# Editing an antibody against a MarR family regulator

The target is a MarR family DNA-binding transcriptional regulator from Microbacteriaceae.

Target sequence: MNEALNDDLRIALMRIVRRMRFERADDDISDGHLSALFVLWKEGAQTLGSLSEHERVTPPSMNRTVNALVESGLVTRTTSPDDGRKVLIEATDAGLEIARETKRRRAAWFARQLEALPPDERDALAAAAPILRKLADS

Starting antibody Fv, numbered sequentially along each chain: VH: QVQLQQPGAELVKPGASVRLSCKASGYTGRVALIYWVRQRPGQGLQSIGGILFLTGVTNFNERFKTKATLTVDKSSSIAYLQLNSLTSEDSAVYYCTRRPFTSEGDRRPYWGQGTLVTVSA VL: DIQMTQTTSSLSASLGDRVTISCRASQDIYNVLNWYQQKPDGTVKLLIYYASRLHSGVSSRFSGSGSGTDYSLTIKNLEQEDIATYFCQQANSDVFTFGGGTKLEIK

The two are predicted to dock like this:
């Protein structure tokens, strides 16, 4: 019983996430680069170390991602006004707009899926949302 | 091969406005920033500003904020640079270029052939 | 805006020579610096990106170096086809800027 629930729920969640990742503003930006933009959009300016920690990658790997994003005009590096040795990574207006548009498309797709459900199934998902959040938070 | 097409020349009078086109062909017109750069005779390259083709969001070199207007026509894949209140100092070749993609592989910028703008009475 | 300075506006050298072209930024640009070659007909070609990385298809006679605010382009075994103007360009900010250019001539 618990093994069937584990498999069904895990696979269903993976399929929803995979389907949602198909909804994005542009095919030319990789998922890893887009993920970094989402952190910057949501959390604001980051050091390389903190962004690496958010993405669970090594600092050299994140540095390569940031370099590509900077070269494409989607992020910038600046020195912190409070500490001249501290380097901050920040999304540009173009980077924020790409992150915002992708989130809008994913939300619109998911809203359409919810609207297609019977009301009792929508209510069940609403009740499950805090539980799913509890599972996602370590 | 060539992905950014520009008309060859424009002749305009002082005080007038001109709108320059840059037609992006193929896949390159969506996420990429299209930038405009000018080169006056015997001088270096000056960045004017850029526009995100997908949404129309812009950035400008401070010097050009009031001189230039950037727009896009997404349906025809054309970026536009409008120059206002033209003087002889605006006579130059105007290039459009695209910043490299973030994706792996080809980091080559694409440059238009340039439009020669001549401002004369 | 970040200002880019190429103090040498023209440079004469002989075929086979090694030349170095300098570029200075008004502030740290974190190695986000490109080198371009502009031929006399106006065509622009990327040579080096990220200060030191050779672009695909570019001769290994070209190399880039530097960090912080000071950068350079080196051309070894100078050839006739290298007659051009060379520009540095920062891409760290959302408004990029160019150096004034260095015209390379063969004497």
């Amino acid at each position: 019983m618990n093994e069937a629930l584990n498999d069904d729920l895990r696979i269903a969640l993976m399929r929803i996430v995979r389907r949602m990742r198909f909804e994005r503003a542009d095919d030319d930006i990789s998922d890893g680069h887009l993920s970094a933009l989402f952190v910057l959009w949501k959390e604001g300016a980051q050091t390389l170390g903190s962004l690496s920690e958010h993405e669970r990658v090594t600092p050299p790997s994140m540095n390569r991602t940031v370099n590509a994003l900077v070269e494409s005009g989607l992020v910038t590096r600046t020195t912190s006004p409070d500490d001249g040795r501290k380097v901050l990574i920040e999304a540009t207006d173009a980077g924020l707009e790409i992150a915002r548009e992708t989130k809008r498309r994913r939300a619109a797709w998911f809203a359409r899926q919810l609207e297609a459900l019977p009301p009792d199934e929508r209510d069940a998902l609403a009740a499950a949302a805090p539980i799913l959040r509890k599972l996602a938070d370590s | 091969q060539v992905q950014l097409q520009q008309p060859g020349a424009e002749l305009v009078k002082p005080g007038a406005s001109v709108r320059l086109s840059c037609k992006a062909s193929g896949y390159t017109g969506r996420v990429a920033l299209i930038y405009w750069v000018r080169q006056r005779p015997g001088q270096g390259l000056q960045s004017i500003g850029g526009i995100l083709f997908l949404t129309g969001v812009t950035n400008f070199n401070e010097r050009f904020k009031t001189k230039a207007t950037l727009t896009v026509d997404k349906s025809s894949s054309i970026a536009y640079l409008q120059l206002n209140s033209l003087t002889s100092e605006d006579s130059a070749v105007y290039y459009c270029t695209r910043r490299p993609f973030t994706s792996e592989g080809d980091r080559r910028p694409y440059w238009g052939q340039g439009t020669l703008v001549t401002v004369s009475a | 805006d970040i200002q880019m300075t190429q103090t040498t506006s023209s440079l004469s050298a002989s075929l086979g020579d090694r030349v170095t072209i300098s570029c200075r930024a008004s502030q740290d640009i974190y190695n986000v610096l490109n080198w371009y070659q502009q031929k006399p007909d106006g065509t622009v070609k990327l040579l080096i990106y990220y200060a030191s990385r050779l672009h695909s298809g570019v001769s290994s006679r070209f190399s880039g170096s530097g960090s912080g605010t000071d950068y350079s382009l080196t051309i070894k075994n100078l050839e006739q086809e290298d007659i051009a103007t060379y520009f540095c360009q920062q891409a760290n900010s959302d408004v990029f800027t160019f150096g004034g250019g260095t015209k390379l001539e063969i004497k």

All structures and binding effects described here came from computation, not experiment.

## Design 1

Heavy-chain valine 31 to serine and arginine 99 to tryptophan, together with light-chain tyrosine 30 to glutamate and tyrosine 50 to asparagine, badly underperformed the starting antibody in silico. Originally, Val31 had rested on target Asp26 and Ile98, and Arg99 on Ser72 and Gly73. Tyr30 had covered target Arg77 and Val87, while Tyr50 hydrogen-bonded to Asn67 and Arg77. The variant had no reliable pose, leaving the cause unclear.

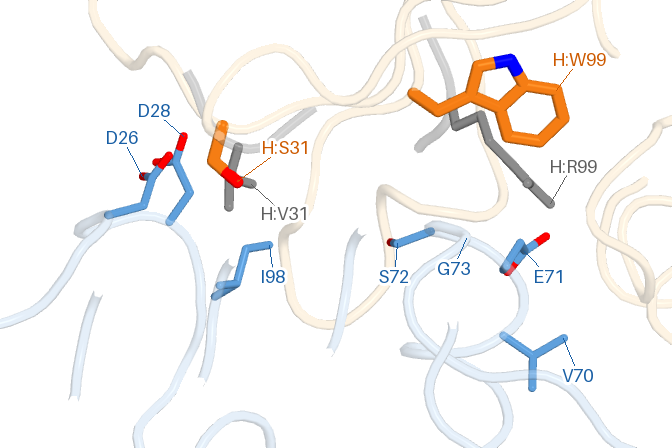
Heavy-chain valine 31 to serine and arginine 99 to tryptophan, overlaid on the earlier pose near target Asp26, Ser72 and Ile98, with old side chains gray, new ones orange and target residues blue. These views use one predicted model apiece and draw its polar contacts as dashes; only those that persist from model to model count as bonds in the text.

## Design 2

Heavy-chain arginine 30 to lysine, leucine 52 to valine and proline 100 to arginine, plus light-chain asparagine 92 to tyrosine, fell far below the start in silico. Arg30 had only grazed target Asp26, but Leu52 had sat against the Ala94 and Ile98 helix face. Pro100's backbone had hydrogen-bonded to target Ser72, and Asn92 to Arg77's backbone. No convincing complex emerged to show which change mattered.

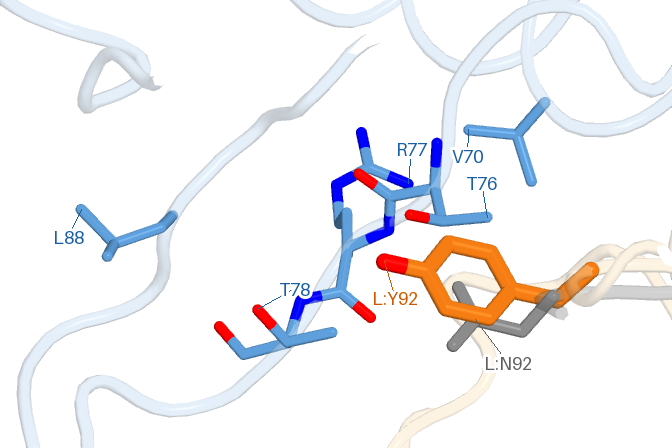
Light-chain asparagine 92 to tyrosine, overlaid on the earlier pose beside target Thr76, Arg77 and Thr78.

## Design 3

Heavy-chain leucine 52 to isoleucine, leucine 54 to asparagine and arginine 99 to tyrosine, with light-chain tyrosine 50 to methionine, underperformed the start by a wide margin in silico. The leucines, both in CDR-H2, had lain along the target helix carrying Ala94, Ile98 and Glu101. Disturbing both may have been costly, but the pose was too uncertain to separate that from the other edits.

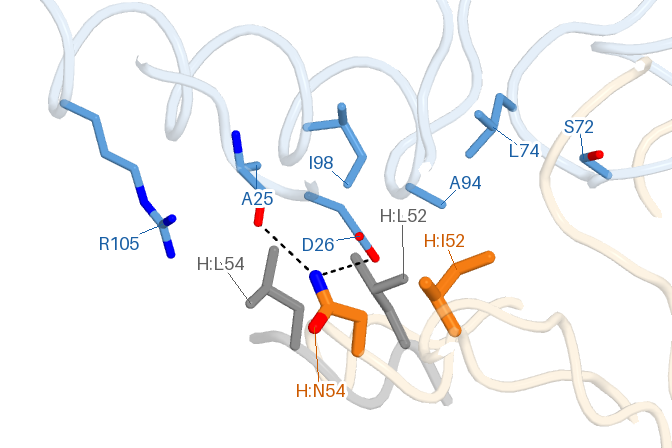
Heavy-chain leucine 52 to isoleucine and leucine 54 to asparagine, near target Ala94, Ile98 and Arg105.

## Design 4

Heavy-chain glycine 105 to asparagine outperformed the start in silico and became the best design so far. Neither residue at this CDR-H3 position touched the target consistently, so contacts did not explain the gain. Asparagine is less flexible than glycine and might have steadied the loop.

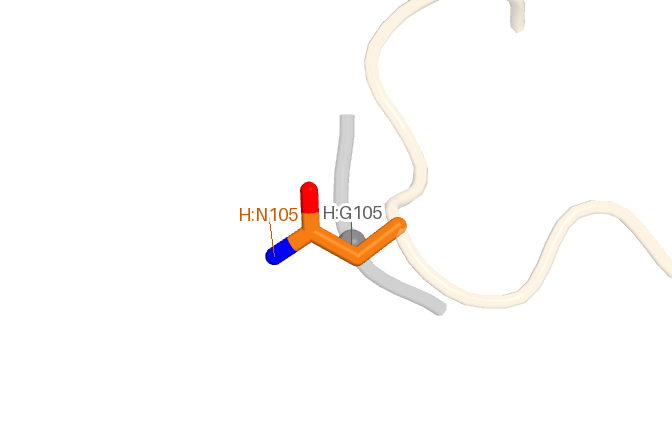
Heavy-chain glycine 105 to asparagine, with no target residue near enough to show.

## Design 5

With light-chain asparagine 92 to serine, the antibody underperformed Design 4 in silico. From CDR-L3, Asn92 had hydrogen-bonded to Thr76 and the Arg77 backbone on a target strand. Serine only brushed Val70 and Thr76, probably because its shorter side chain could not reach as the amide had. Heavy-chain Thr102 also lost its bond to the target's Asp28 backbone.

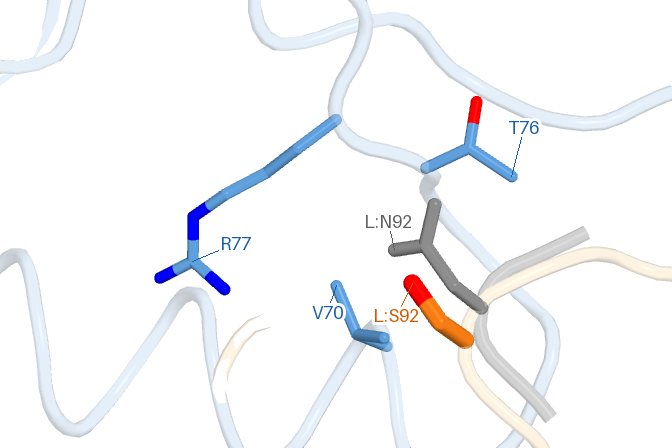
Light-chain asparagine 92 to serine, beside target Val70, Thr76 and Arg77.

## Design 6

Light-chain tyrosine 50 to lysine roughly matched Design 4 in silico and was not kept. In CDR-L2, the tyrosine had hydrogen-bonded to target Asn67 and leaned on Glu71, whereas lysine formed a salt bridge with Glu71. Light-chain Tyr30 picked up contacts with target Thr78 and Thr79, but CDR-H3 lost contacts with Asp28. The gains and losses may have cancelled.

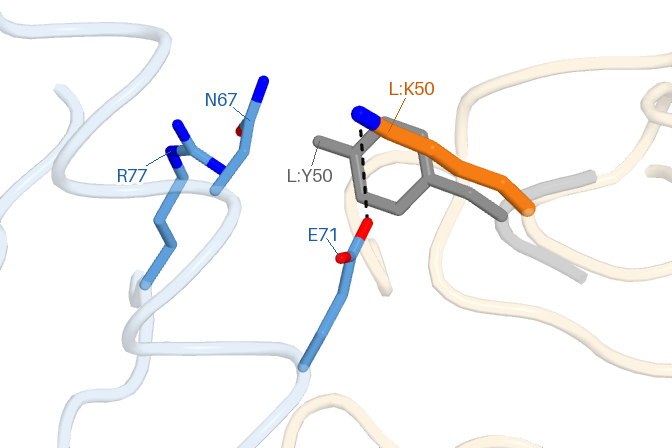
Light-chain tyrosine 50 to lysine, near target Asn67, Glu71 and Arg77.

## Design 7

Light-chain aspartate 94 to proline outperformed Design 4 in silico, taking over as the best design so far. Both residues rested against target Thr92. Proline may have helped by stiffening CDR-L3, or by removing a negative charge near target Asp93. Light-chain Tyr30 and Tyr50 also gained hydrogen bonds to the target's Thr79 backbone and Arg77, respectively, although CDR-H3 gave up contacts with Asp28 and Ala68.

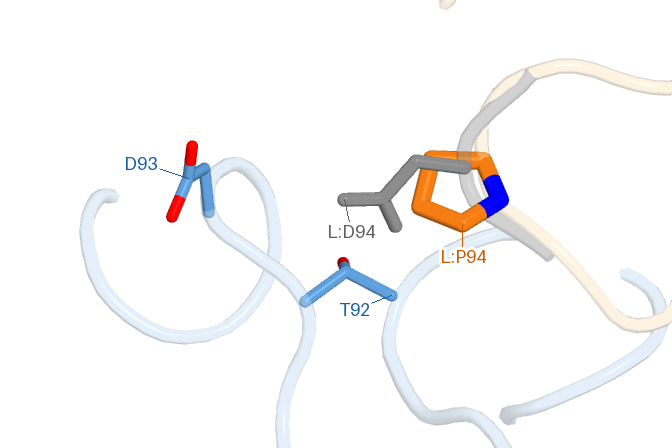
Light-chain aspartate 94 to proline, next to target Thr92 and Asp93.

## Design 8

Heavy-chain leucine 52 to phenylalanine underperformed Design 7 in silico. Leucine had touched target Ala94, and the larger ring reached Gly73 and Leu74 as well. However, heavy-chain Leu33 lost its contacts with Gly73 and Ala94, and Leu54 came off target Ile98. The ring seemed to win its extra contact by displacing its neighbours.

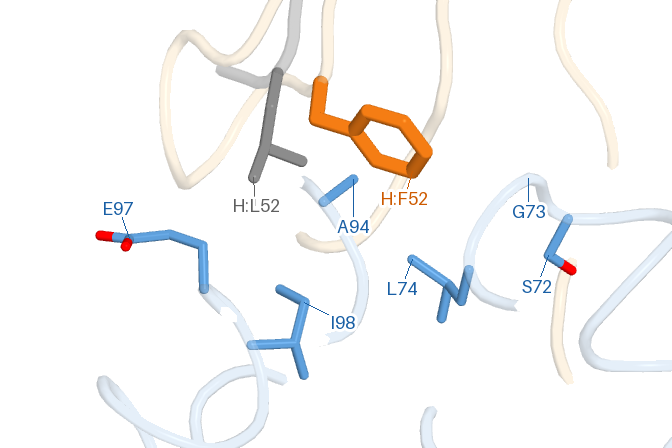
Heavy-chain leucine 52 to phenylalanine, among target Gly73, Leu74, Ala94 and Ile98.

## Design 9

Light-chain tyrosine 50 to lysine, now tried on Design 7, made no real difference in silico and was set aside. Tyrosine's hydrogen bonds to target Asn67 and Arg77 gave way to a salt bridge with Glu71. Surface salt bridges compete with water, which may be why the trade was even.

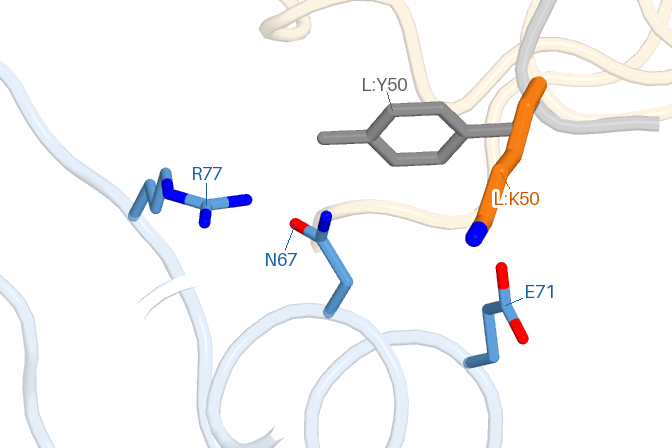
Light-chain tyrosine 50 to lysine, with target Asn67, Glu71 and Arg77.

## Design 10

Heavy-chain tyrosine 27 to arginine, phenylalanine 101 to methionine and threonine 102 to leucine, joined by light-chain tyrosine 30 to phenylalanine, outperformed Design 7 in silico. This became the best design so far.

Contacts changed most at position 102 in CDR-H3. Threonine had hydrogen-bonded to target His33 and touched Ala68 and Leu69. Leucine lost that bond but nestled among Ile29, His33, Ala68, Leu69, Ser72 and Leu74, its backbone bonding to Asp28. This largely nonpolar pocket plausibly suited a larger hydrophobic side chain, though no edit was tested alone.

Met101 stayed against target Asp28, while Arg27 lost tyrosine's faint touch there. Light-chain Phe30 still covered target Arg77, Thr78 and Val87, without tyrosine's hydrogen bonds to Thr79.

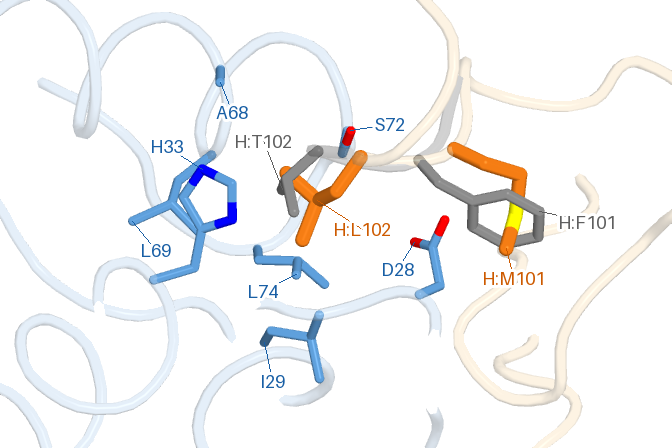
Heavy-chain threonine 102 to leucine and phenylalanine 101 to methionine, with target Asp28, Ile29, His33, Leu69 and Leu74.

## Design 11

Heavy-chain valine 57 to tyrosine ran level with Design 10 in silico and was not adopted. Valine had touched target Glu97, and tyrosine extended along the helix to hydrogen-bond with Asp93. Meanwhile, heavy-chain Met101 slipped off target Asp28. The added polar contact brought no net predicted benefit.

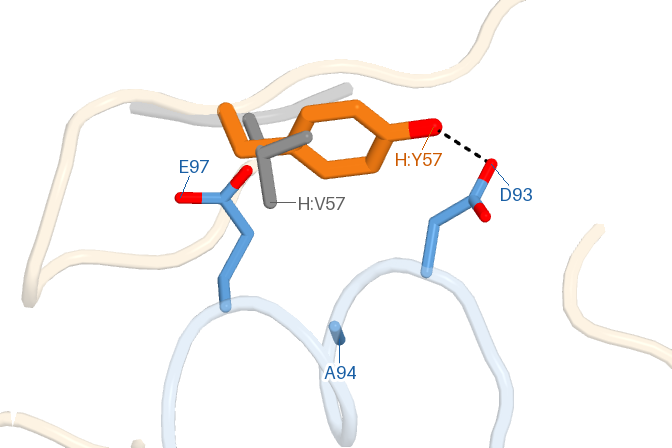
Heavy-chain valine 57 to tyrosine, beside target Asp93, Ala94 and Glu97.

## Design 12

Light-chain tyrosine 50 to valine neither outperformed nor underperformed Design 10 in silico, so tyrosine stayed. By now the ring simply leaned on target Glu71, and the smaller valine did likewise. An aromatic side chain appeared unnecessary here.

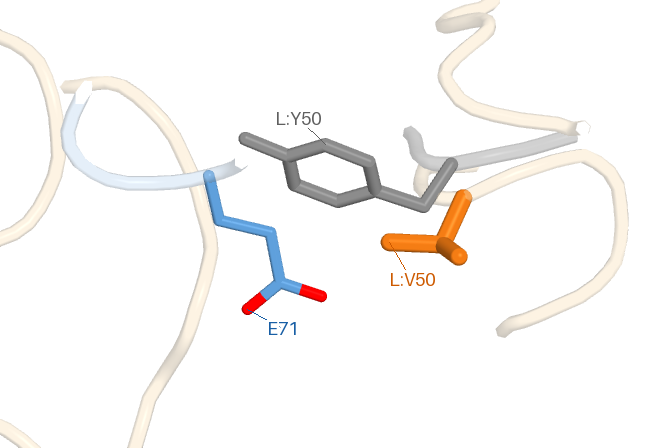
Light-chain tyrosine 50 to valine, next to target Glu71.

## Design 13

Heavy-chain leucine 52 to aspartate, proline 100 to leucine and arginine 107 to serine, along with light-chain phenylalanine 30 to glycine, severely underperformed Design 10 in silico. No dependable pose was found, so any explanation is tentative. Aspartate put a charge where leucine had met target Ala94 and Ile98, and glycine removed the ring covering Arg77 and Val87. Serine could not replace Arg107's salt bridge to target Glu71, and losing Pro100 may have loosened CDR-H3 beside Ser72.

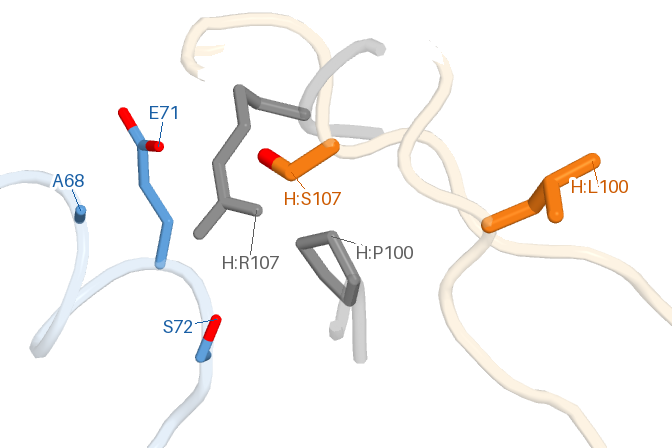
Heavy-chain arginine 107 to serine and proline 100 to leucine, overlaid on the earlier pose by target Ala68, Glu71 and Ser72.

## Design 14

Heavy-chain arginine 30 to glutamate, valine 31 to lysine, threonine 55 to tyrosine and arginine 107 to leucine left the antibody far behind Design 10 in silico. Arg30 had formed a salt bridge with target Asp26, and Arg107 with Glu71, but neither replacement held a contact. Lys31 touched only target Asp28, losing valine's hold on Asp26 and Ile98. Tyr55 spread over target Glu97, Ile98 and Glu101, while heavy-chain Leu54 lost the latter two. The broken charge pairs were plausible contributors, though neither was isolated.

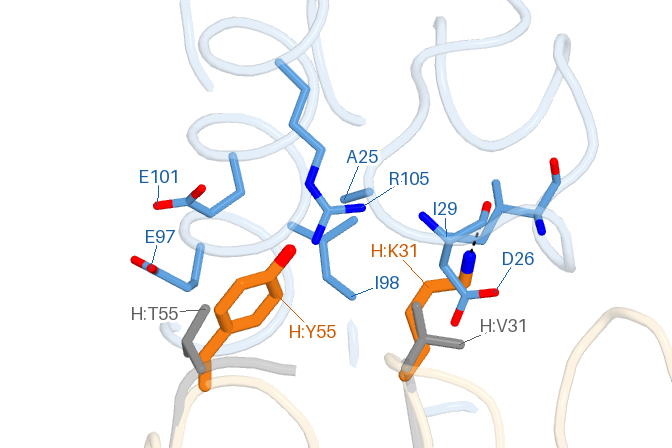
Heavy-chain valine 31 to lysine and threonine 55 to tyrosine, near target Asp26, Glu97, Ile98 and Glu101.

## Design 15

Light-chain tyrosine 50 to phenylalanine was on a par with Design 10 in silico and was not carried forward. The ring's contact moved from target Glu71 to Asn67. Tyrosine had made no hydrogen bond in Design 10, so its hydroxyl was probably dispensable.

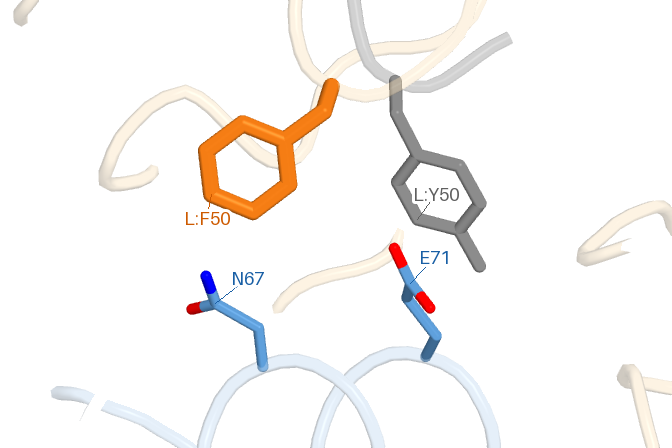
Light-chain tyrosine 50 to phenylalanine, with target Asn67 and Glu71.

## Design 16

Heavy-chain glutamate 104 to aspartate performed much like Design 10 in silico and was dropped. Neither acidic residue made lasting contact with the target. Nearby Arg107 lost its hydrogen bonds to target Ala68 and Ser72, while heavy-chain Val31 gained one to Asp26, with little net effect.

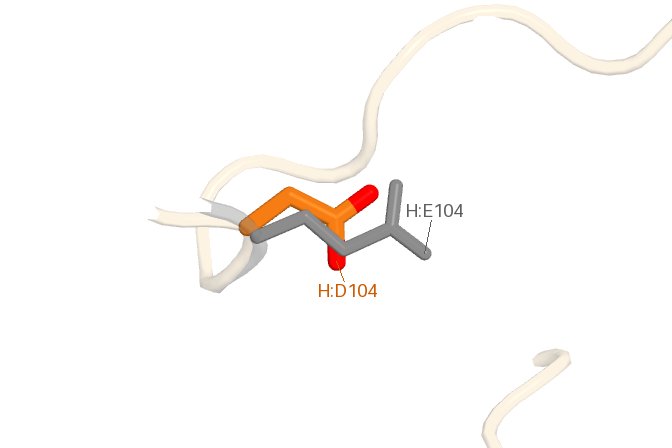
Heavy-chain glutamate 104 to aspartate, with no target residue within drawing range.

## Design 17

Heavy-chain leucine 52 to isoleucine and proline 100 to arginine, combined with light-chain valine 32 to isoleucine and tyrosine 50 to valine, greatly underperformed Design 10 in silico. Ile52 kept target Ala94 but lost Ile98. Arg100 only skimmed target Asp28, giving up proline's contact with Glu71 and backbone bond to Ser72. Ile32 gained contact with target Asn67 and Val70, while Val50 hardly reached the target. Val50 had been neutral alone, casting suspicion on the other edits or their combination.

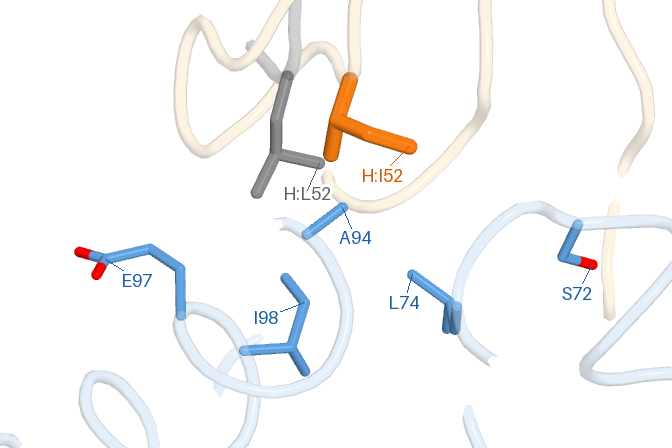
Heavy-chain leucine 52 to isoleucine, near target Leu74, Ala94 and Ile98.

## What this target wants from a binder

Design 10 was the overall best, far outperforming the start in silico, with a moderately confident predicted interface. It carried heavy-chain Arg27, Met101, Leu102 and Asn105, and light-chain Phe30 and Pro94.

Final sequence: VH: QVQLQQPGAELVKPGASVRLSCKASGRTGRVALIYWVRQRPGQGLQSIGGILFLTGVTNFNERFKTKATLTVDKSSSIAYLQLNSLTSEDSAVYYCTRRPMLSENDRRPYWGQGTLVTVSA VL: DIQMTQTTSSLSASLGDRVTISCRASQDIFNVLNWYQQKPDGTVKLLIYYASRLHSGVSSRFSGSGSGTDYSLTIKNLEQEDIATYFCQQANSPVFTFGGGTKLEIK

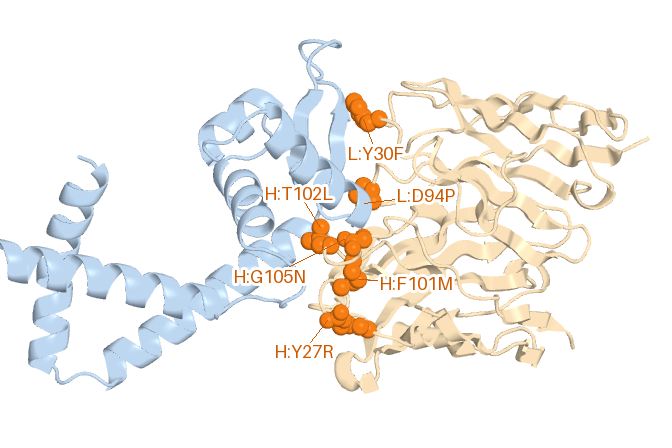
The final complex, with the target pale blue, the binder pale orange and side chains changed from the start as orange spheres.

The predictions favored a CDR-H3 with hydrophobic Leu102 in the pocket lined by target Ile29, His33, Leu69 and Leu74, Pro100 beside Ser72, and Ser103 hydrogen-bonding to Asp28. They also favored heavy-chain arginines at 30 and 107, paired with target Asp26 and Glu71, and medium-sized aliphatic residues at 31, 33, 52 and 54 around Ala94 and Ile98. Much of this rested on contacts and grouped edits.

Single edits gave firmer support to heavy-chain Asn105, light-chain Pro94 by target Thr92, and light-chain Asn92 bonding to the Thr76 and Arg77 strand. An aromatic ring at light-chain 30 covered that strand in every leading design. Light-chain 50 tolerated tyrosine, lysine, valine and phenylalanine about equally.

The predictions argued against a bulky ring at heavy-chain 52 and against shortening light-chain Asn92 to serine. Less directly, they discouraged replacing heavy-chain Pro100 or removing the arginines facing the target's acidic residues.